# Side-chain changes in a nanobody against a sulfur relay protein

The target was a bacterial sulfur relay protein of the TusE/DsrC/DsvC family.

Target sequence: MAVIEYQGVSVAIDDDGYLAEPENWNEDVARAISENEGVGELTGDMMDVINFMRSYYKNYHSFPILNAVCKNVHQPQECVNEEFIDPLSAWKIAGLANPGEEVVSYLKR

Starting nanobody, numbered sequentially along the chain: QVQLQESGGGLVQAGGSLRLSCAVSGITASDYVVYWYRQAPGKQRELVAIIDPDGDTDYADSAKGRFTISRDNTKNTVYLQMDNLKPEDTAVYYCNARYQRSDYWGQGTQVTVSS

Structure prediction before any mutation:
């Protein structure tokens, strides 16, 4: 368990970098996690991806199919990999729960 | 109660094909995501393929170009078509459905690919 301090925001994360208190997620929390992941500043396009992933998870308790993400947010193919280090980093910035080792391996591709 | 039942496994020669089925009962809508996983003896379980309610799909690199996931919502069944099978595809295959913040697992079906 660690605490990120970024631009006046304190965010608790677990040892694997996942948000400890998912109910506390907001855009300031997302920015702090993004800095912790090494992704950097969150643009509007990046926030569109994050918000789609969060909405999808709310509906299905699942990660969205990556190509479907880019189609739905009207961005070029491979938008997740090009805007983030990998799909897993986008998942963590979205404040979503550790999805398990099988899915983590898939999201690191 | 939600139940998943896999079928279609068996013994097949390398280069052959099998179609696995995952019959879903206890859910009357088609608003669930289905994952196929597999686990070979002594190896970590791995994700193989995913299909969402809209019919969008994705695959692990090991499955791309050889496996096709599909769904028939009138039968409430998801399929995994496996073509050009190789001995390394030998595993127990599991389906997993994600529905209303819960997930459900089948008991698995054995696929054995001989050379």

Nothing was measured in the laboratory; all structures and effects on binding were computed.

1. The first variant combined Asp31→Phe in CDR1 with Asp58→Asn in CDR2. Asp31 grazed target Tyr60, while Asp58 packed against target Ile65 and Tyr106, hydrogen-bonded to Tyr106 and formed a salt bridge with Arg109. With these changes, binding was predicted to be much poorer than for the starting baseline. Phe31 remained peripheral. Neutral Asn58 lost the salt bridge, a likely cost even though binder Asp61 now paired with target Arg109.

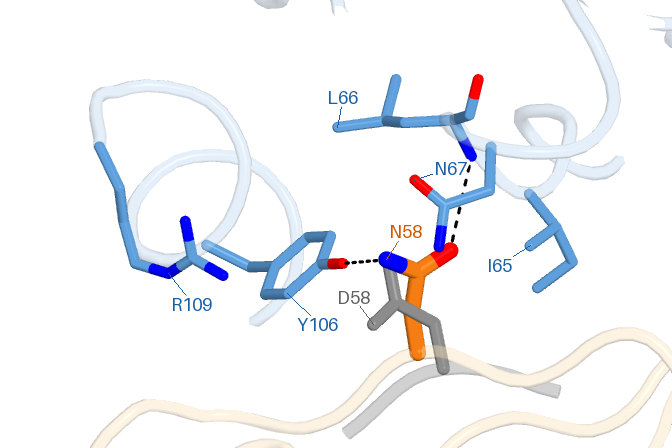
Asp58→Asn near target Ile65, Tyr106 and Arg109, with the old side chain gray, the new one orange and target residues blue. Only one of the repeated predictions is pictured each time, with dashes for its possible hydrogen bonds; the description keeps to bonds found in a majority of the models.

2. Tyr35→His in CDR1 was paired with Tyr59→Phe in CDR2. Tyr35 hydrogen-bonded to target Ser62 and packed against Ser62 and Phe63; Tyr59 brushed target Tyr106 and Arg109. The predicted result was a gain in binding, and this variant became the baseline. His35 kept the hydrogen bond and the Phe63 contact, while binder Val33, Arg98 and Gln100 gained contacts with target Tyr56, Ser62 and Asn59, respectively. The smaller ring may have allowed closer seating, although neither change was tested alone.

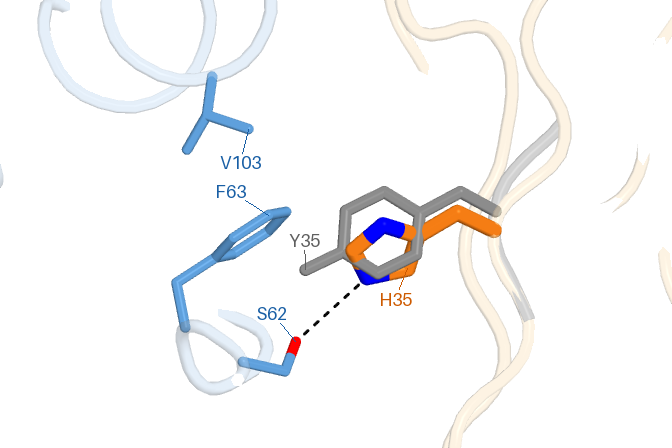
Tyr35→His beside target Ser62 and Phe63.

3. This variant carried Tyr32→Ala, His35→Tyr, Asp56→Ser and Gln100→Lys. Tyr32 had no steady contact, His35 met target Ser62 and Phe63, Asp56 paired with target Lys71, and Gln100 made backbone hydrogen bonds to target Asn59 and His61. The modelled variant engaged the target far less strongly than the baseline. Tyr35 retained its contacts, but the salt bridge and backbone bonds disappeared, losses that may have added up.

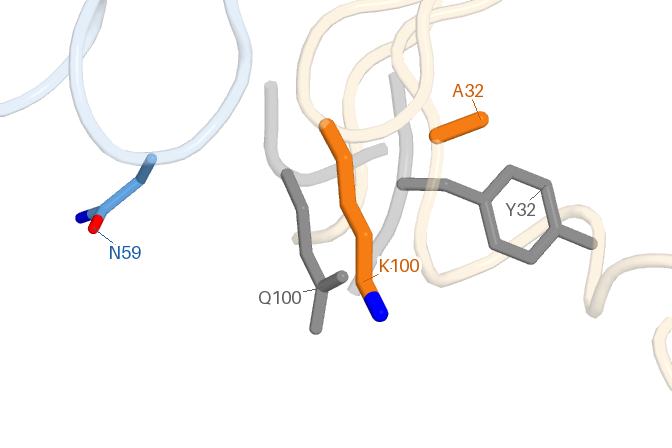
Gln100→Lys and Tyr32→Ala, with target Asn59.

4. The changes were Asp31→Gly, Asp56→Ser, Phe59→Met and Ser102→Phe. Of the old residues, only Asp56 made firm contacts, with target Ala68 and Lys71. Binding was expected to be comparable, and the baseline was kept. The Lys71 salt bridge was lost, but the Met59 backbone hydrogen-bonded to target Tyr106, and binder Asp52 to target Tyr56. The bridge thus appeared dispensable, at least when other contacts formed.

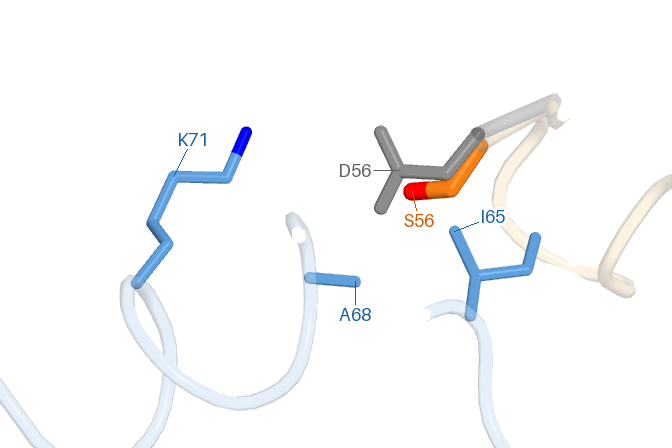
Asp56→Ser near target Ile65, Ala68 and Lys71.

5. Asp31→Phe accompanied three CDR3 changes: Arg98→Thr, Arg101→Glu and Ser102→Asn. Arg98 hydrogen-bonded to the backbone of target His61 and packed against Ser62; the others lay at the margin. The computed result was a gain in binding, and all four changes entered the baseline. Thr98 bonded to the backbone of target Tyr60 and packed against His61, while the other three made little or no contact. A short hydroxyl-bearing side chain plausibly suited this stretch of backbone, but its contribution was not isolated.

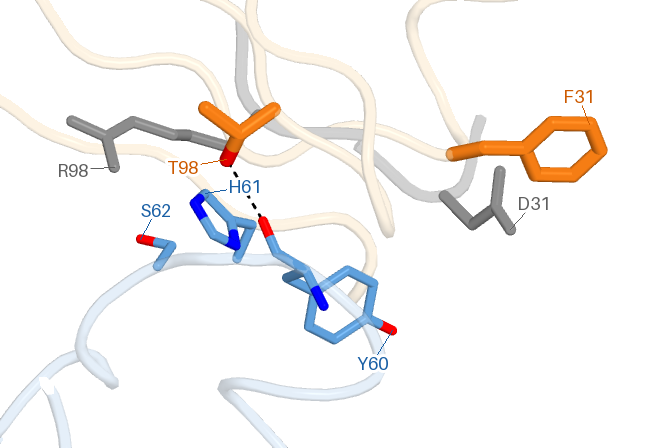
Arg98→Thr and Asp31→Phe, with target Tyr60, His61 and Ser62.

6. Phe31→Asp, Asp52→Gly, Asp56→Leu and Phe59→Tyr were made together. Asp52 hydrogen-bonded to target Tyr56, Asp56 paired with target Lys71, and both packed against Ile65; the phenylalanines were peripheral. This variant was predicted to engage the target much less strongly than the baseline. Gly52 scarcely reached the target, and Leu56 kept only a contact with target Ala68. Removing both carboxylates probably left CDR2 poorly anchored.

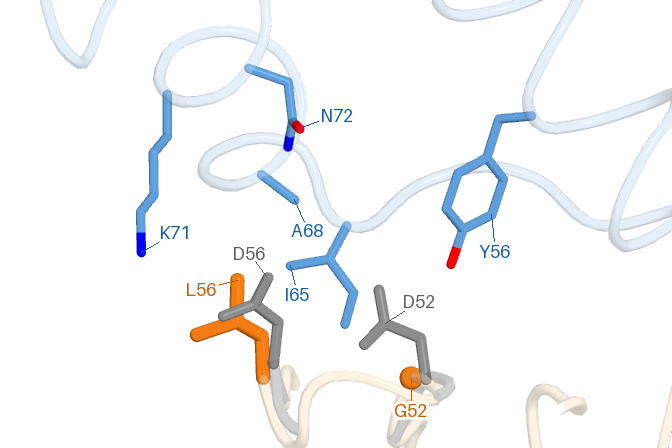
Asp56→Leu and Asp52→Gly near target Tyr56, Ile65, Ala68 and Lys71.

7. CDR2 received Pro53→Asn, Thr57→Ile, Asp58→Thr and Phe59→Glu. Pro53 rested on target Tyr60, and Asp58 bonded to target Asn67, Tyr106 and Arg109; the other two made glancing contacts. With these changes, binding was likely to be much poorer. No reliable pose emerged, so damage to the Asp58 network was only one possible cause.

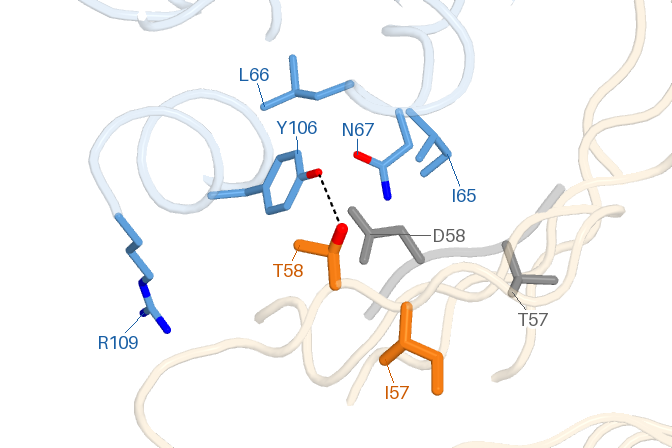
Asp58→Thr and Thr57→Ile, with target Ile65, Asn67, Tyr106 and Arg109.

8. The variant combined Val33→Ile, Phe59→Leu, Thr98→Glu and Gln100→Glu. Val33 packed against target Tyr56, Tyr60 and Ser62, and Phe59 skimmed target Arg109. Thr98 and Gln100 bonded to the backbone of target Tyr60 and Asn59, respectively. The prediction was a large loss relative to the baseline. Both hydrogen bonds vanished, and Ile33 lost target Ser62, suggesting that added bulk or charge had displaced CDR3.

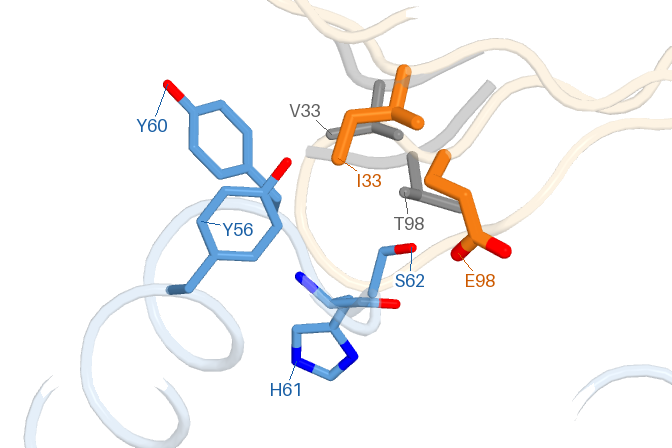
Val33→Ile and Thr98→Glu near target Tyr56, Tyr60, His61 and Ser62.

9. The changes were His35→Met, Ile51→Leu, Phe59→Tyr and Thr98→Asn. His35 and Thr98 hydrogen-bonded to target Ser62 and Tyr60, respectively, while Ile51 and Phe59 hardly met the target. The modelled variant engaged the target far less strongly. The pose shifted, and none of the new residues held a steady contact. Methionine could not replace the histidine's hydrogen bond, which may have helped position the binder.

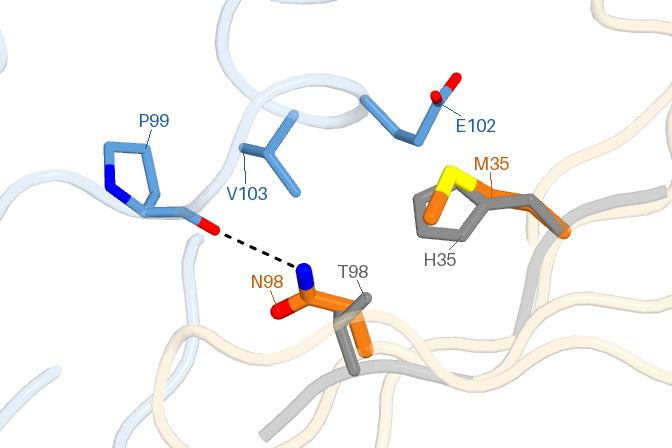
Thr98→Asn and His35→Met, with the old binder laid onto the new pose and target Pro99, Glu102 and Val103 drawn.

10. Pro53→Leu was paired with Thr57→Ile. Pro53 packed against target Tyr60, and Thr57 brushed target Ile65 and Asn67. Binding was expected to be much poorer. Leu53 still packed against Tyr60 and Ile57 still brushed Ile65, so the contacts did not explain the result. Proline may have been maintaining the shape of CDR2.

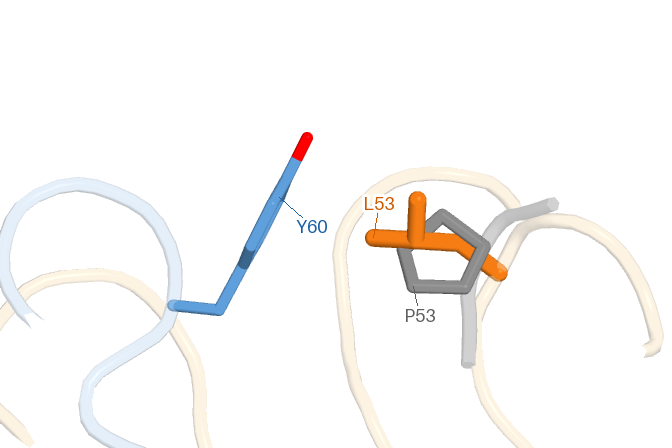
Pro53→Leu beside target Tyr60.

11. Val33→Ile was combined with Thr98→Ser. Val33 lay against target Tyr56, Tyr60 and Ser62, and Thr98 against target Tyr60 and His61. The computed result was a large loss in binding. Ile33 again lost target Ser62, Ser98 made only faint contacts, and binder Gln44 and Gln100 lost their hydrogen bonds. Either change could have unsettled the fit.

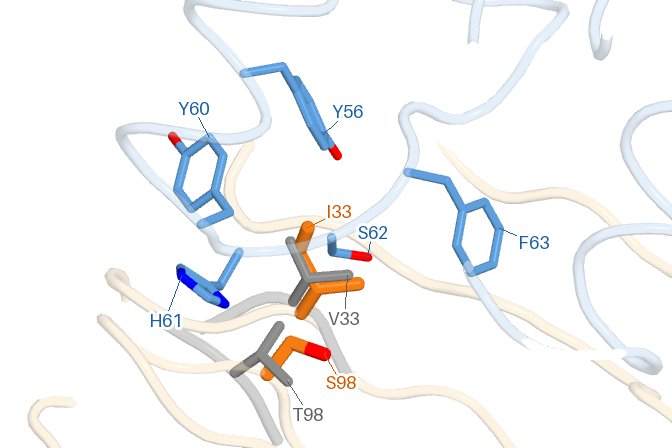
Val33→Ile and Thr98→Ser near target Tyr56, Tyr60, His61 and Ser62.

12. Ile50→Val was combined with Thr98→Ser. Ile50 packed against target Phe63 and Ile65, and Thr98 bonded to the target Tyr60 backbone. This variant was predicted to engage the target about as strongly as the baseline, which was retained. Val50 preserved both hydrophobic contacts, whereas Ser98 lost the hydrogen bond. That serine was tolerated here pointed to the extra bulk of Ile33 as the likelier problem in variant 11.

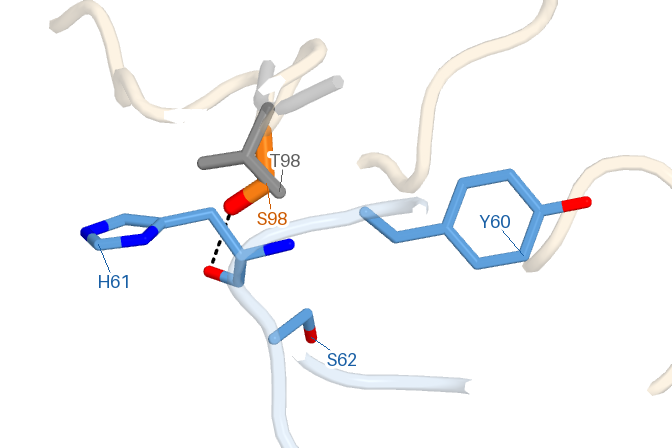
Thr98→Ser beside target Tyr60, His61 and Ser62.

13. Asp52→Tyr and Asp58→Trp replaced the residues that bonded to target Tyr56 and to target Asn67, Tyr106 and Arg109, respectively. With these changes, binding was likely to be much poorer. The complex could not be placed with confidence. Large rings presumably crowded sites that had suited short carboxylates.

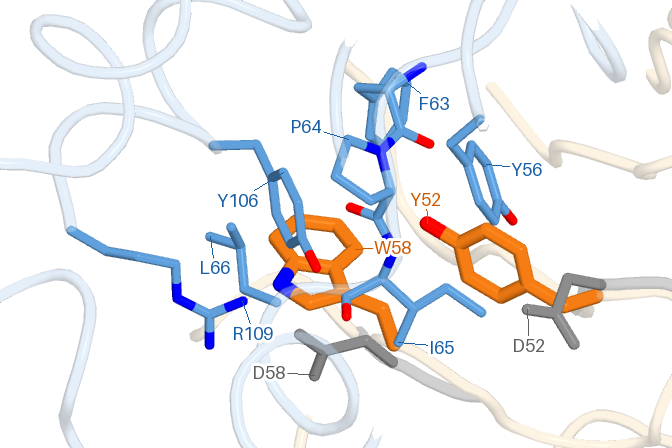
Asp58→Trp and Asp52→Tyr laid onto the earlier pose, with target Tyr56, Ile65, Tyr106 and Arg109.

14. Asp58→Glu was paired with Phe59→Leu. Asp58 held target Asn67, Tyr106 and Arg109, while Phe59 only grazed Arg109. The predicted result was a loss relative to the baseline. Glu58 packed against target Ile65 and Tyr106 but formed neither the hydrogen bonds nor the salt bridge, and Leu59 had no steady contact. Charge alone seemed insufficient: one extra methylene probably misplaced the carboxylate.

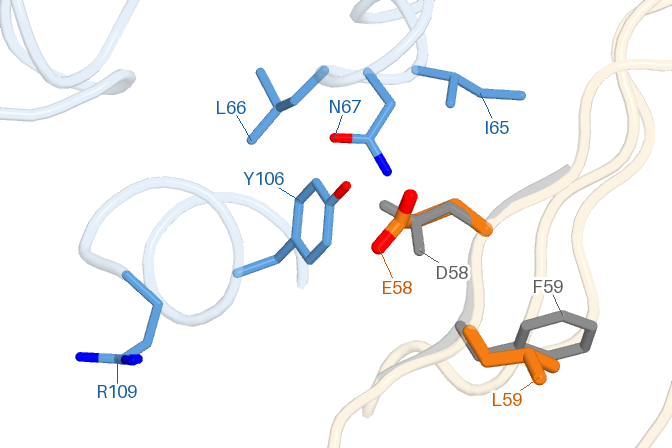
Asp58→Glu and Phe59→Leu near target Ile65, Asn67, Tyr106 and Arg109.

15. This variant carried Ile50→Tyr, Asp58→Glu, Phe59→Glu and Tyr99→Gln. Ile50 covered target Phe63 and Ile65, Asp58 held its three polar partners, and the other two were marginal. It was computed to engage the target far less strongly, and it had no dependable pose. A tyrosine too large for the hydrophobic patch may have compounded the change at binder position 58.

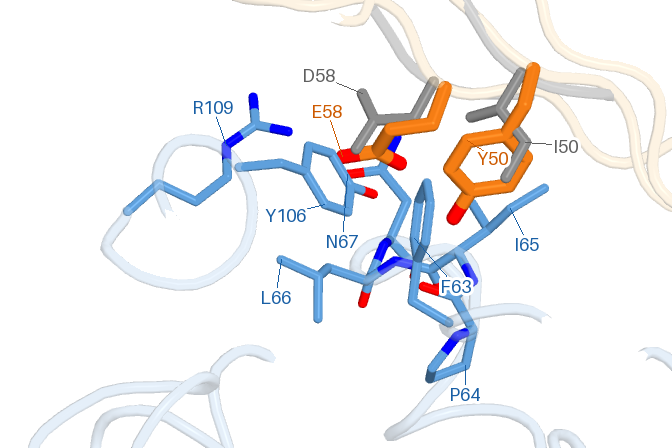
Asp58→Glu and Ile50→Tyr laid onto the earlier pose, with target Phe63, Ile65, Tyr106 and Arg109.

16. Val33→Tyr was paired with Phe59→Trp. Val33 sat against target Tyr56, Tyr60 and Ser62; Phe59 skimmed target Arg109. Binding was expected to be much poorer. No convincing pose was found, consistent with limited room at binder position 33, although the tryptophan could have contributed.

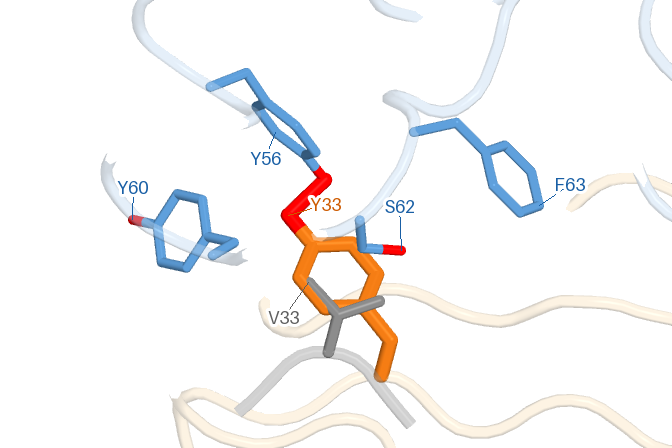
Val33→Tyr near target Tyr56, Tyr60 and Ser62.

17. His35→Leu accompanied Asp52→Tyr, Asp56→Tyr and Asp58→Tyr. The old residues had polar partners in target Ser62, Tyr56, Lys71 and Arg109, respectively. The prediction was a large loss in binding, with the pose left uncertain. Exchanging so many polar anchors for greasy or bulky groups probably spoiled both shape and charge complementarity.

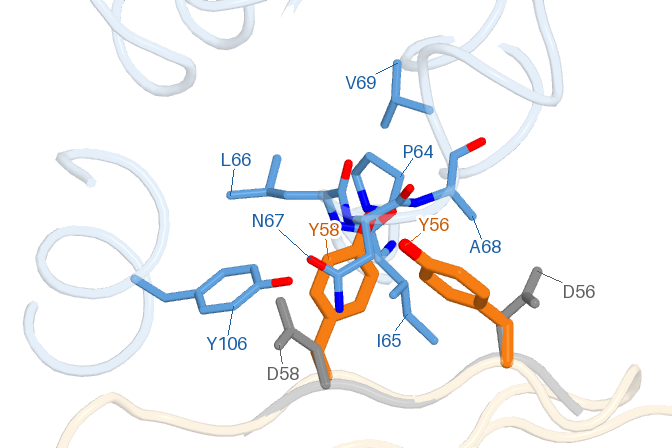
Asp58→Tyr and Asp56→Tyr laid onto the earlier pose, with target Ile65, Asn67, Ala68 and Tyr106.

18. The changes were His35→Tyr, Asp52→Ala, Thr98→Gln and Gln100→Gly. The old residues hydrogen-bonded to target Ser62, Tyr56, Tyr60 and Asn59, respectively. The modelled variant engaged the target much less strongly than the baseline. Tyr35 kept its contacts and the Gly100 backbone bonded to target His61, but the other three hydrogen bonds were lost, probably loosening the hold on this region.

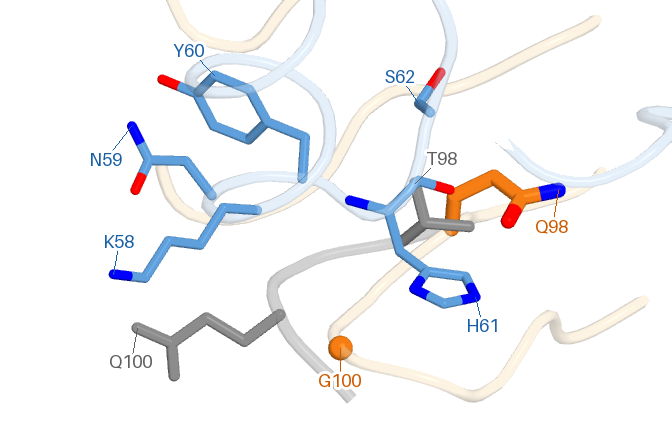
Gln100→Gly and Thr98→Gln near target Asn59, Tyr60, His61 and Ser62.

The best design was variant 5, carrying Asp31→Phe, Tyr35→His, Tyr59→Phe, Arg98→Thr, Arg101→Glu and Ser102→Asn. It was predicted to bind far better than the start, with a confidently modelled interface.

Final sequence: QVQLQESGGGLVQAGGSLRLSCAVSGITASFYVVHWYRQAPGKQRELVAIIDPDGDTDFADSAKGRFTISRDNTKNTVYLQMDNLKPEDTAVYYCNATYQENDYWGQGTQVTVSS

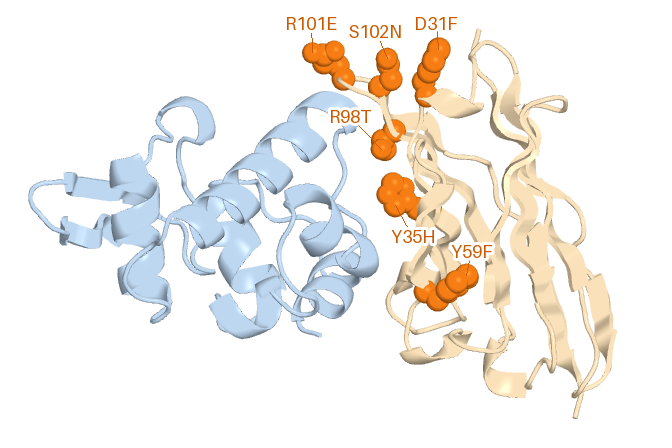
The final complex, with the target pale blue, the binder pale orange and side chains differing from the start as orange spheres.

Overall, the predictions favored compact side chains against the target's Asn59–Ile65 stretch: Val33 and Pro53 on target Tyr60, His35 on Ser62, isoleucine or valine at binder position 50 on Phe63 and Ile65, and threonine or perhaps serine at 98 beside Tyr60 and His61. The Gln100 backbone paired with target Asn59. In the unchanged framework, Leu47 covered target Phe63 and Tyr106, while Tyr37, Gln44 and Arg45 met target Glu101 and Glu102.

The predictions also favored short carboxylates in CDR2, especially Asp58 facing target Asn67, Tyr106 and Arg109, and Asp52 facing target Tyr56; Asp56 appeared more replaceable. They argued against enlarging binder position 33, replacing Pro53, lengthening or neutralizing Asp58, and placing aromatic rings at 50, 52 or 58, although each of these inferences came from changes made in combination.